# A helical minibinder against a sacred lotus U-box protein

Target, a sequence from U-box domain-containing protein 25-like of Nelumbo nucifera: MAADAGVAALPARLSALHLLERSLVPNPLADGSRDPIYPSSVMSVVVGFLKDPAGTKPATKVLLALCLVQCKRNVAVEAGAVAEVVETVAELEGSAADQALAALELLCTILEGATELRAHAFAVPMLLEMVTKMAGRGKEHGISVMVVIFGGGGSARGG

Starting binder, 63 residues long: MSEEEERRREERIRELLIKFIKKGIEIVKERIASLKDPEEDKKDRKRAEKILKRLEEELKKLQ

Predicted complex (target, then binder):
């Protein structure tokens, strides 16, 4: 009974996620003047919670807050955030859906993130279906994702 | 001023959404056409057809 295996139970891991939410959401990471204090292993935990209904909403908020910092976007893409957000977002509503699409927009600023989204069999049709039901900022985020996916590069040929 | 800007922004969003939904419909139709095995692909076909129907409904509402 005294052995501590080092494996956090779901309630403890969820509590840690809520602590991250409380620390990052009201205090966004500053550009230039402050280093991010969250190691890359934190990103893996956050991304892992996207697929867990008990943690999806706080994980989405934390993911968005981390992705405001450009170097963290690469870490999130490498942790599999694009696929997880796409597969989770259809089940989200309200501000959680808005925040998920905002995070996805930021992830798409990374070449490999946009490439992964283009390669996903149903991501674009699913996102469009969702975006049509949304209003405000979430809809705008979804449209921006589509502009990146379908726009790609600058115009190559002129008349 | 800012009311006019918001109206123009909403109209631009609607026009972009119409364009992208048409592209999404094409993507889904191409996906459906690529599904060759009725038994093995049954789940993907059902999912794709549901998405297609929803996108066509949303396009109709926007136009």
């Amino acid at each position: 009974m005294a052995a501590d295996a080092g494996v956090a139970a779901l309630p403890a891991r969820l509590s840690a996620l809520h602590l991250l939410e409380r620390s990052l959401v009201p205090n966004p990471l500053a550009d230039g003047s402050r280093d991010p204090i969250y190691p890359s292993s934190v990103m893996s935990v956050v991304v892992g919670f996207l697929k867990d209904p008990a943690g999806t909403k706080p994980a989405t908020k934390v993911l968005l807050a981390l992705c405001l910092v450009q170097c963290k976007r690469n870490v999130a893409v490498e942790a599999g955030a694009v696929a997880e957000v796409v597969e989770t977002v259809a089940e989200l509503e309200g501000s959680a859906a808005d925040q998920a699409l905002a995070a996805l927009e930021l992830l798409c600023t990374i070449l490999e993130g946009a490439t992964e989204l283009r390669a996903h069999a149903f991501a674009v049709p699913m996102l469009l279906e969702m975006v049509t039901k949304m209003a405000g900022r979430g809809k705008e985020h979804g449209i921006s994702v589509m502009v990146v996916i379908f726009g790609g590069g600058g115009s190559a040929r002129g008349g | 001023m800012s009311e006019e800007e918001e109206r123009r922004r909403e109209e631009r969003i609607r026009e972009l959404l119409i364009k992208f939904i048409k592209k999404g419909i094409e993507i889904v139709k191409e996906r459906i056409a690529s599904l060759k095995d009725p038994e093995e692909d049954k789940k993907d076909r059902k999912r794709a057809e549901k998405i297609l129907k929803r996108l066509e409904e949303e396009l109709k509402k926007l136009q």

The site was a mostly helical surface of the target. Phe122 and Pro125 lay at one end, Val124, Leu128, Ile143, Met146, Val147 and Phe150 formed a nonpolar stretch, and Glu129, Thr132, Lys133, Lys139 and Glu140 added polar groups. The binder laid two helices across it, the first running through Arg9, Phe20 and Arg31, the second through Arg47, Ile51 and Glu58.

All structures and effects on binding here are a prediction model's estimates, not measurements. Each trial made one replacement in the best design so far, called the template, and was judged against it.

## The footprint of the two helices

In trial 1, leucine in place of Ile51 was expected to weaken binding greatly. Ile51, on the binder's second helix, had rested on the target's Pro125. With leucine, the model could not place the binder reliably, so there were no new contacts to interpret. The two side chains differ only in where they branch, which suggested that this template was sensitive to shape here.

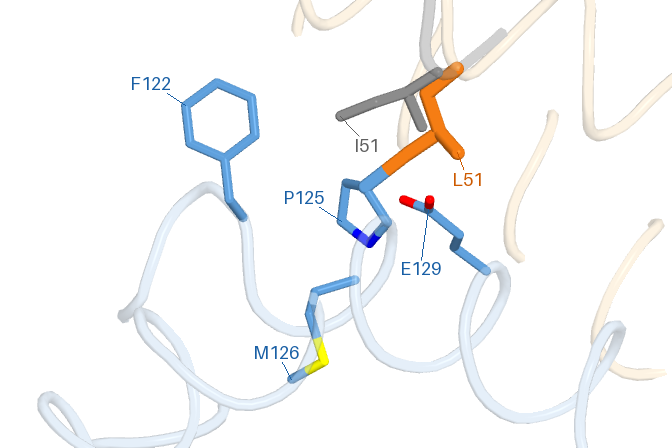
Leucine in place of Ile51 near the target's Phe122, Pro125, Met126 and Glu129, with the old side chain gray, the new one orange and target residues blue. Throughout, dashed lines are the polar contacts of just the one model drawn; only those that persist from model to model count as bonds in the text.

Trial 2 put arginine in place of Glu58, and the binding outlook was likely neutral. The glutamate had leaned on the target's Thr132. Arginine did so too and reached the target's Lys133, bringing like charges together, while the binder's Leu16 lost touch with the target's Ile143. Added contact and repulsion may have roughly cancelled.

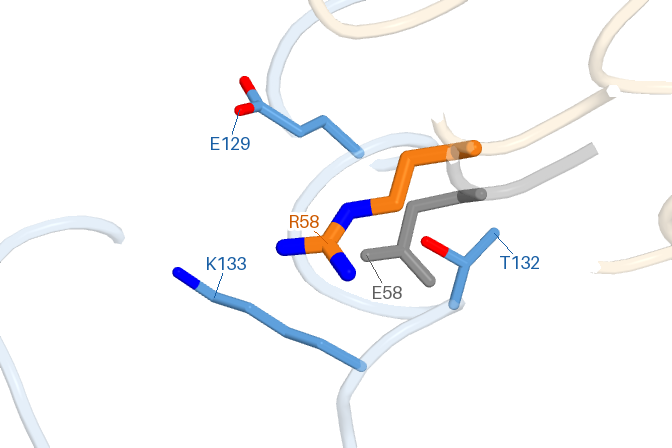
Arginine in place of Glu58, with the target's Glu129, Thr132 and Lys133.

The predicted effect of lysine in place of Arg47, in trial 3, was neutral. Either side chain lay against the target's Phe122. Both carry a positive charge on a long hydrocarbon stem, and that stem was probably all the ring needed.

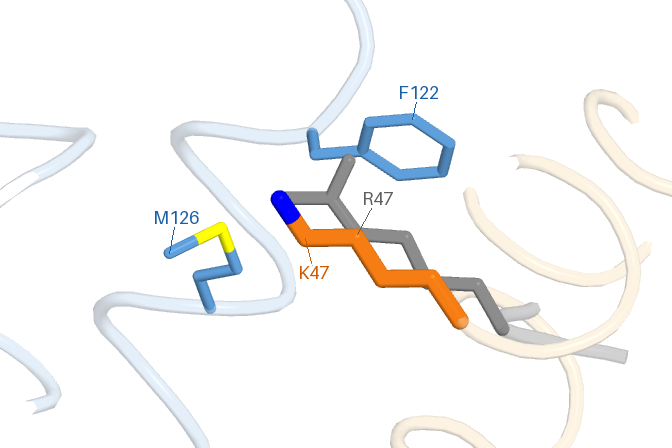
Lysine in place of Arg47, with the target's Phe122 and Met126.

Trial 4's variant, with leucine in place of Phe20, was predicted to bind less tightly than the template. The binder's phenylalanine had spanned the target's Met146, Val147 and Phe150, and without it no trustworthy arrangement emerged. Leucine is also nonpolar, but presumably too small to cover this patch as a broad ring could.

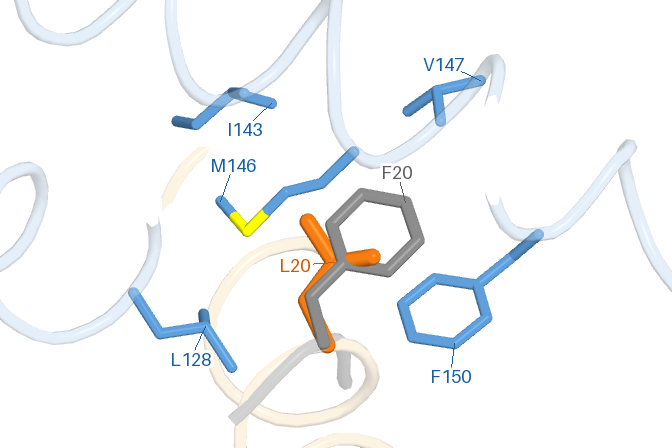
Leucine in place of Phe20, with the target's Leu128, Ile143, Met146, Val147 and Phe150.

## Around the target's Phe122 and Val124

With leucine in place of Arg31, in trial 5, the computed affinity rose sharply. Arginine, on the first helix, had touched the target's Ala121 and Phe122, whereas leucine touched only Phe122. The binder's Leu17 also drew away from the target's Thr132, and its Leu55 from Pro125 and Glu129, so extra contact could not explain the gain. More plausibly, an uncharged side chain suited this nonpolar spot, since shielding a charge from water is costly. This variant became the template.

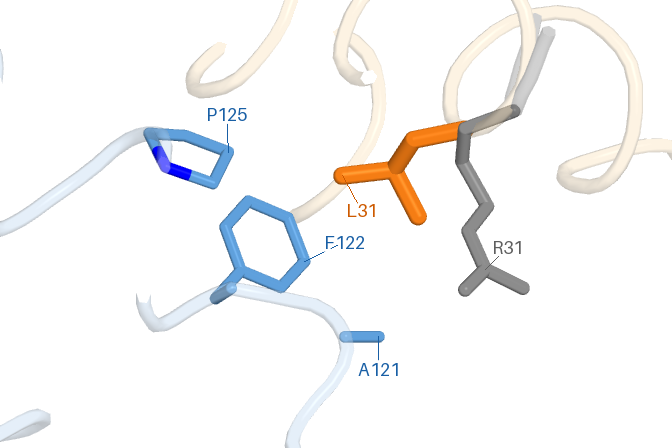
Leucine in place of Arg31, with the target's Ala121, Phe122 and Pro125.

In trial 6, glutamate in place of Ile27 was expected to weaken binding. Isoleucine had sat against the target's Val124 and Phe150. Glutamate kept Phe150 and formed a salt bridge with the target's Arg157, but let go of Val124. The ion pair apparently did not repay the loss of nonpolar packing.

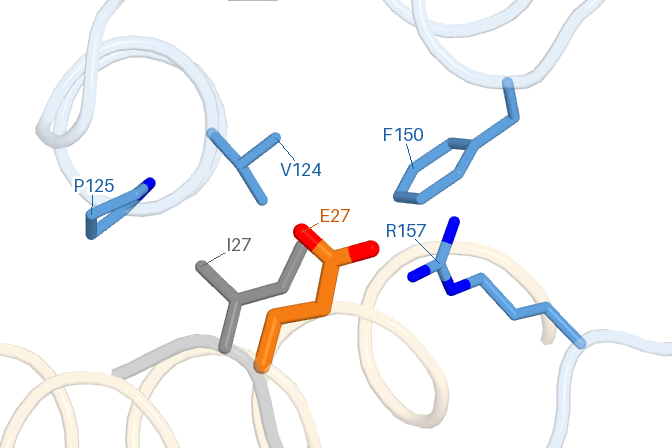
Glutamate in place of Ile27, with the target's Val124, Pro125, Phe150 and Arg157.

For glycine in place of Asp44, in trial 7, the binding outlook was likely negative. In this template the aspartate lay against the target's Phe122. Glycine made no lasting contact, and the binder's Ala48 came off the same ring. Glycine also tends to destabilize helices, so a looser second helix may have added to the cost.

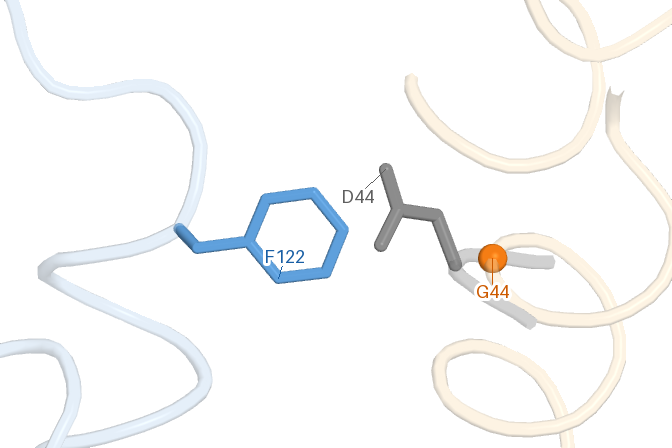
Glycine in place of Asp44, with the target's Phe122.

## Around the target's Thr132

In trial 8, the modelled effect of methionine in place of Ile21 on binding was neutral. Isoleucine had touched the target's Thr132, and the longer, more flexible methionine reached Leu128 as well. The position seemed to accept either nonpolar side chain without rewarding the extra reach, and Ile21 stayed.

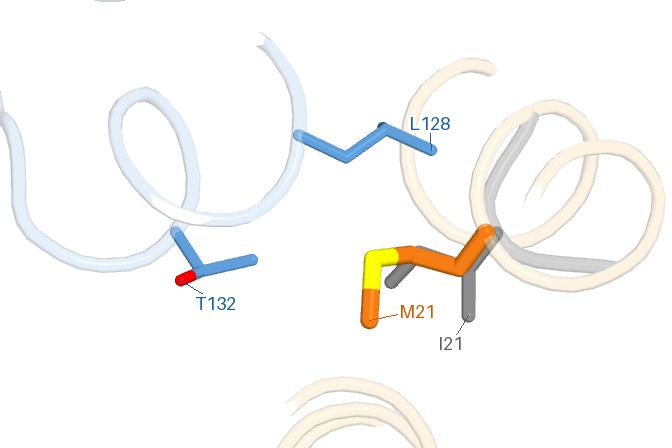
Methionine in place of Ile21, with the target's Leu128 and Thr132.

The variant in trial 9, with phenylalanine in place of Leu17, was predicted to hold the target less tightly than the template. Leucine had only grazed the target's Leu128, Val131 and Lys139, while the ring pressed on Val131, Thr132, Lys139 and Ile143. The binder's Phe20 gained the target's Ile143 and its Ile51 gained Glu129, but its Ile21 lost Thr132. The ring may have crowded its neighbors, though the contacts alone did not account for the decline.

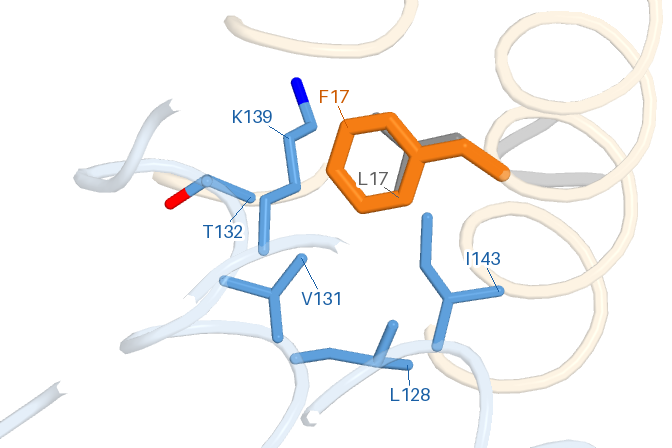
Phenylalanine in place of Leu17, with the target's Leu128, Val131, Thr132, Lys139 and Ile143.

With aspartate in place of Glu58, in trial 10, the predicted affinity fell. Aspartate stayed against the target's Thr132 and added a hydrogen bond to it, and the binder's Leu17 regained that threonine, so the contacts offered no reason for the loss. Charge was an unlikely cause, as arginine had been tolerated here. Glutamate and arginine are both longer than aspartate and more at ease in a helix, which may have mattered more.

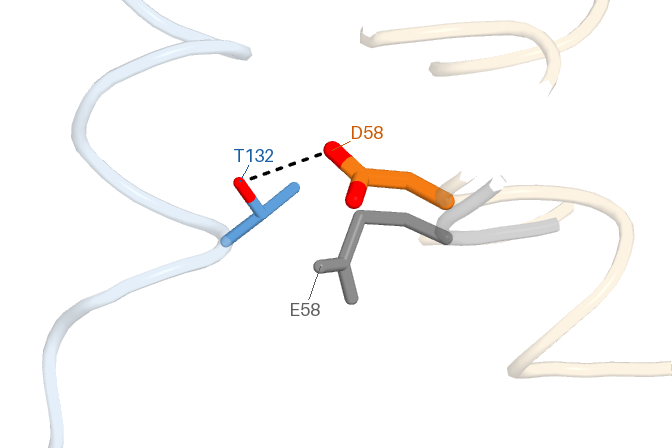
Aspartate in place of Glu58, with the target's Thr132.

## Around the target's Pro125 and Phe150

In trial 11, methionine in place of Val28 was expected to weaken binding severely. Valine had rested on the target's Pro125, and methionine extended to Phe122 as well. The binder's Leu17, Phe20 and Leu55 also picked up the target's Thr132, Leu128 and Pro125, respectively. These gains did not explain the result, but a long side chain in a tight space may have forced a less favorable fit.

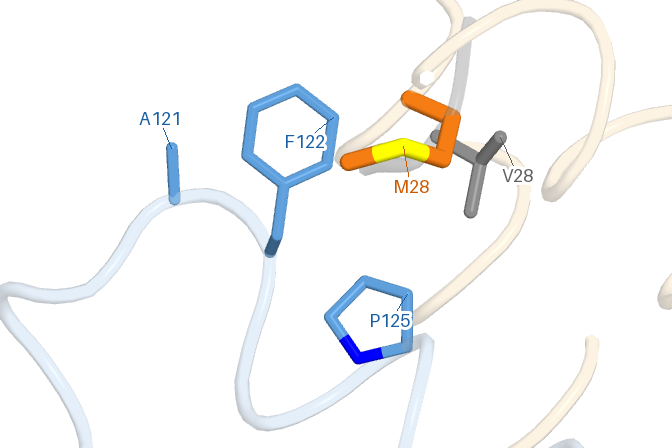
Methionine in place of Val28, with the target's Ala121, Phe122 and Pro125.

Trial 12 put tyrosine in place of Lys23, and the binding outlook was likely negative. Lysine had lain along the target's Phe150, and tyrosine met the same residue, leaving the cause unclear. A flexible, positively charged chain can sit well against an aromatic face, and a stiff ring may have done so less comfortably.

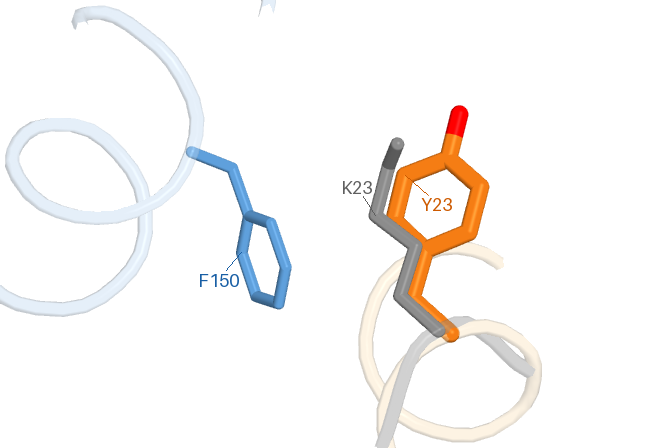
Tyrosine in place of Lys23, with the target's Phe150.

The computed effect of glutamate in place of Leu31, in trial 13, was a large reduction in binding. Leucine had covered part of the target's Phe122, and with glutamate the model no longer settled on a convincing complex. Charges of both signs had now fared much worse than leucine, supporting the inference that this position preferred a nonpolar side chain.

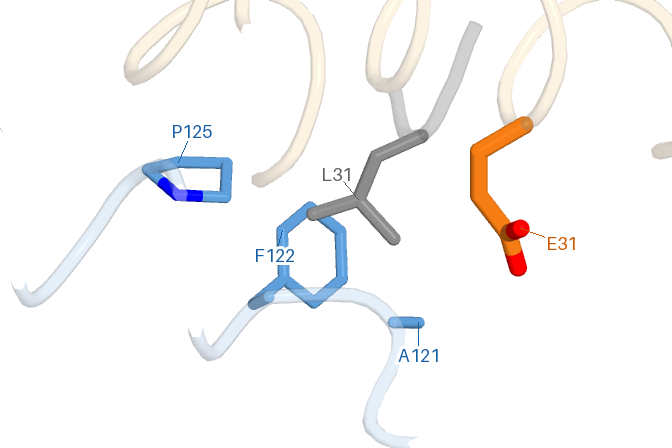
Glutamate in place of Leu31, with the target's Ala121, Phe122 and Pro125.

Trial 14's variant, with threonine in place of Val28, was predicted to bind more tightly than the template. Threonine has nearly valine's shape, with a hydroxyl for one methyl, and it only brushed the target's Pro125, where valine had sat firmly. The binder's Leu31 gained the target's Ala121 and its Ile51 gained Met126 and Glu129, although its Leu16 lost Ile143. Taken with the methionine result, this suggested that a light touch at position 28 let neighboring residues seat better. Thr28 joined Leu31 in the template.

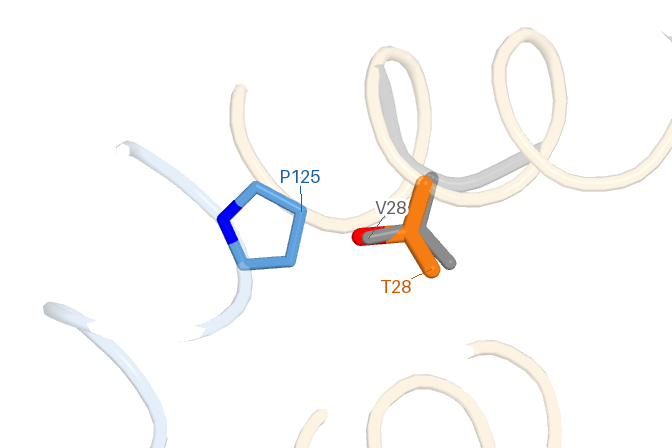
Threonine in place of Val28, with the target's Pro125.

With leucine in place of Ile51, in trial 15, the modelled affinity stayed about where it was. Leucine kept isoleucine's contacts with the target's Pro125, Met126 and Glu129 and added Phe122. The binder's Arg54 traded the target's Lys133 for a salt bridge with Glu129, while its Leu17 and Leu55 regained Thr132 and Pro125, respectively. The same replacement had been very costly in trial 1. Leu31 and Thr28 had arrived since, perhaps making the interface more forgiving, though neither could be credited alone. Ile51 was retained.

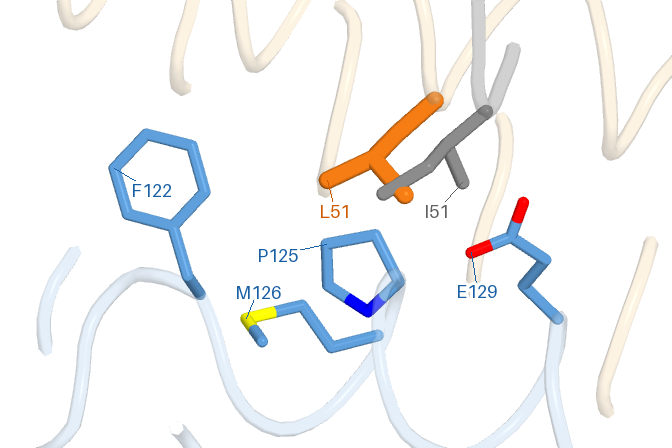
Leucine in place of Ile51, with the target's Phe122, Pro125, Met126 and Glu129.

In trial 16, glutamate in place of Ile51 was expected to weaken binding greatly. It held on to the target's Pro125 but lost Met126 and Glu129. The binder shifted, its Arg47 forming a salt bridge with the target's Glu87 and its Arg54 leaving Lys133. A carboxylate was probably ill suited to a spot that was partly nonpolar and close to the target's negative Glu129.

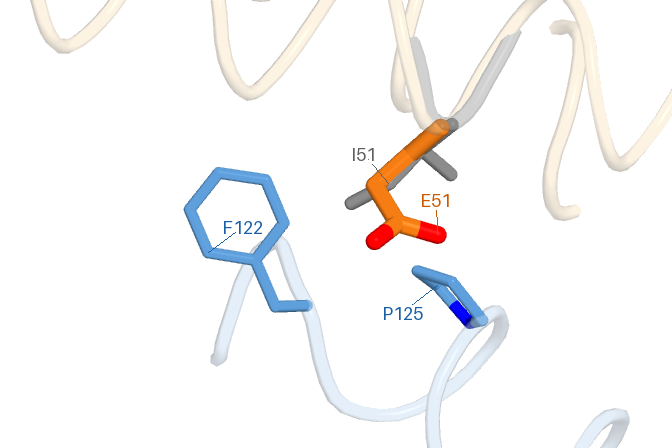
Glutamate in place of Ile51, with the target's Phe122 and Pro125 and the old binder laid onto the new pose.

## The edges of the interface

For glutamine in place of Ile13, in trial 17, the binding outlook was likely neutral. In this template, isoleucine only skimmed the target's Glu140 and Ile143, while glutamine lay against Lys139 and Ile143. The position was probably exposed enough to take a polar or a nonpolar side chain.

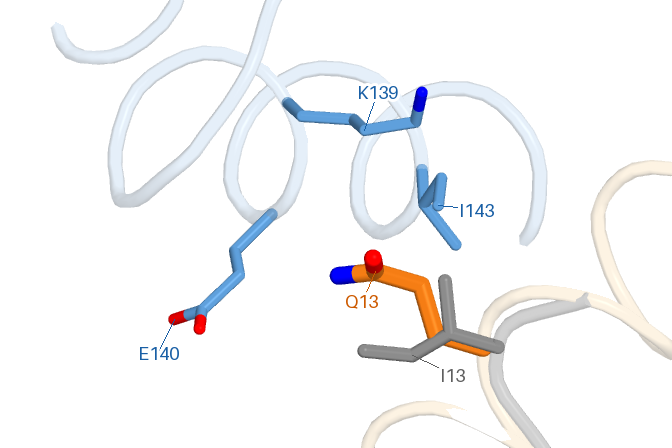
Glutamine in place of Ile13, with the target's Lys139, Glu140 and Ile143.

In trial 18, the predicted effect of lysine in place of Arg47 was neutral, as in trial 3. Arginine now touched the target's Phe122 and Met126 and formed a salt bridge with Glu129. Lysine kept the packing but not the bridge. The binder's Arg54 paired with Glu129 instead, which may have compensated, and its Leu16 and Phe20 gained the target's Ile143.

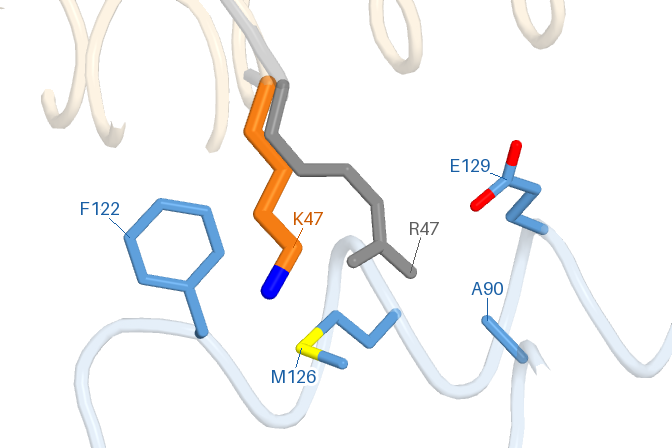
Lysine in place of Arg47, with the target's Ala90, Phe122, Met126 and Glu129.

## What this target wants from a binder

The best design came from trial 14 and carried leucine in place of Arg31 and threonine in place of Val28. Its interface was modelled with confidence, and it was predicted to bind far better than the starting binder.

Final binder: MSEEEERRREERIRELLIKFIKKGIEITKELIASLKDPEEDKKDRKRAEKILKRLEEELKKLQ

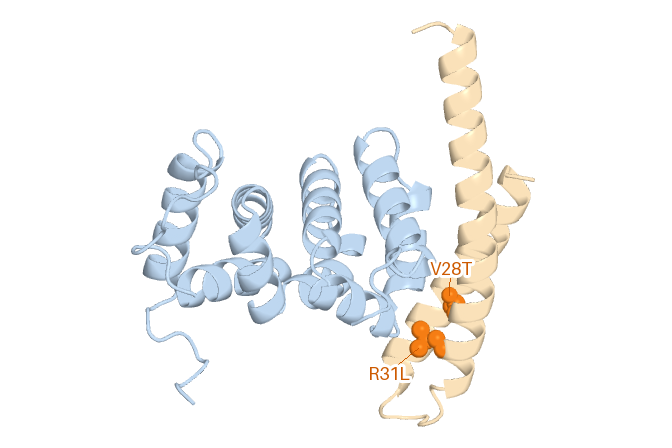
The whole final complex, with the target pale blue, the binder pale orange and the side chains that differ from the start as orange spheres.

The predictions favored a nonpolar core. The binder's Phe20 supplied a broad ring for the target's Met146, Val147 and Phe150, its Ile27 covered Val124 and Phe150, and its Leu31 met Ala121 and Phe122. Binder position 51 needed a branched nonpolar side chain over the target's Pro125 and Met126, with isoleucine the safer choice across templates. Position 28 did best with small, polar threonine.

Around that core, the predictions preferred the binder's Lys23 to tyrosine, Asp44 to glycine, and a long side chain at 58 to aspartate. Position 47 took arginine or lysine, and positions 13 and 21 showed some latitude. The salt bridge from the binder's Arg9 to the target's Glu140 persisted but was never tested.

The changes to avoid, by these predictions, were charge at binder position 31, glutamate at 27 or 51, a smaller side chain at 20, and added bulk at 17 or 28. An extra contact, hydrogen bond or salt bridge did not by itself signal tighter predicted binding.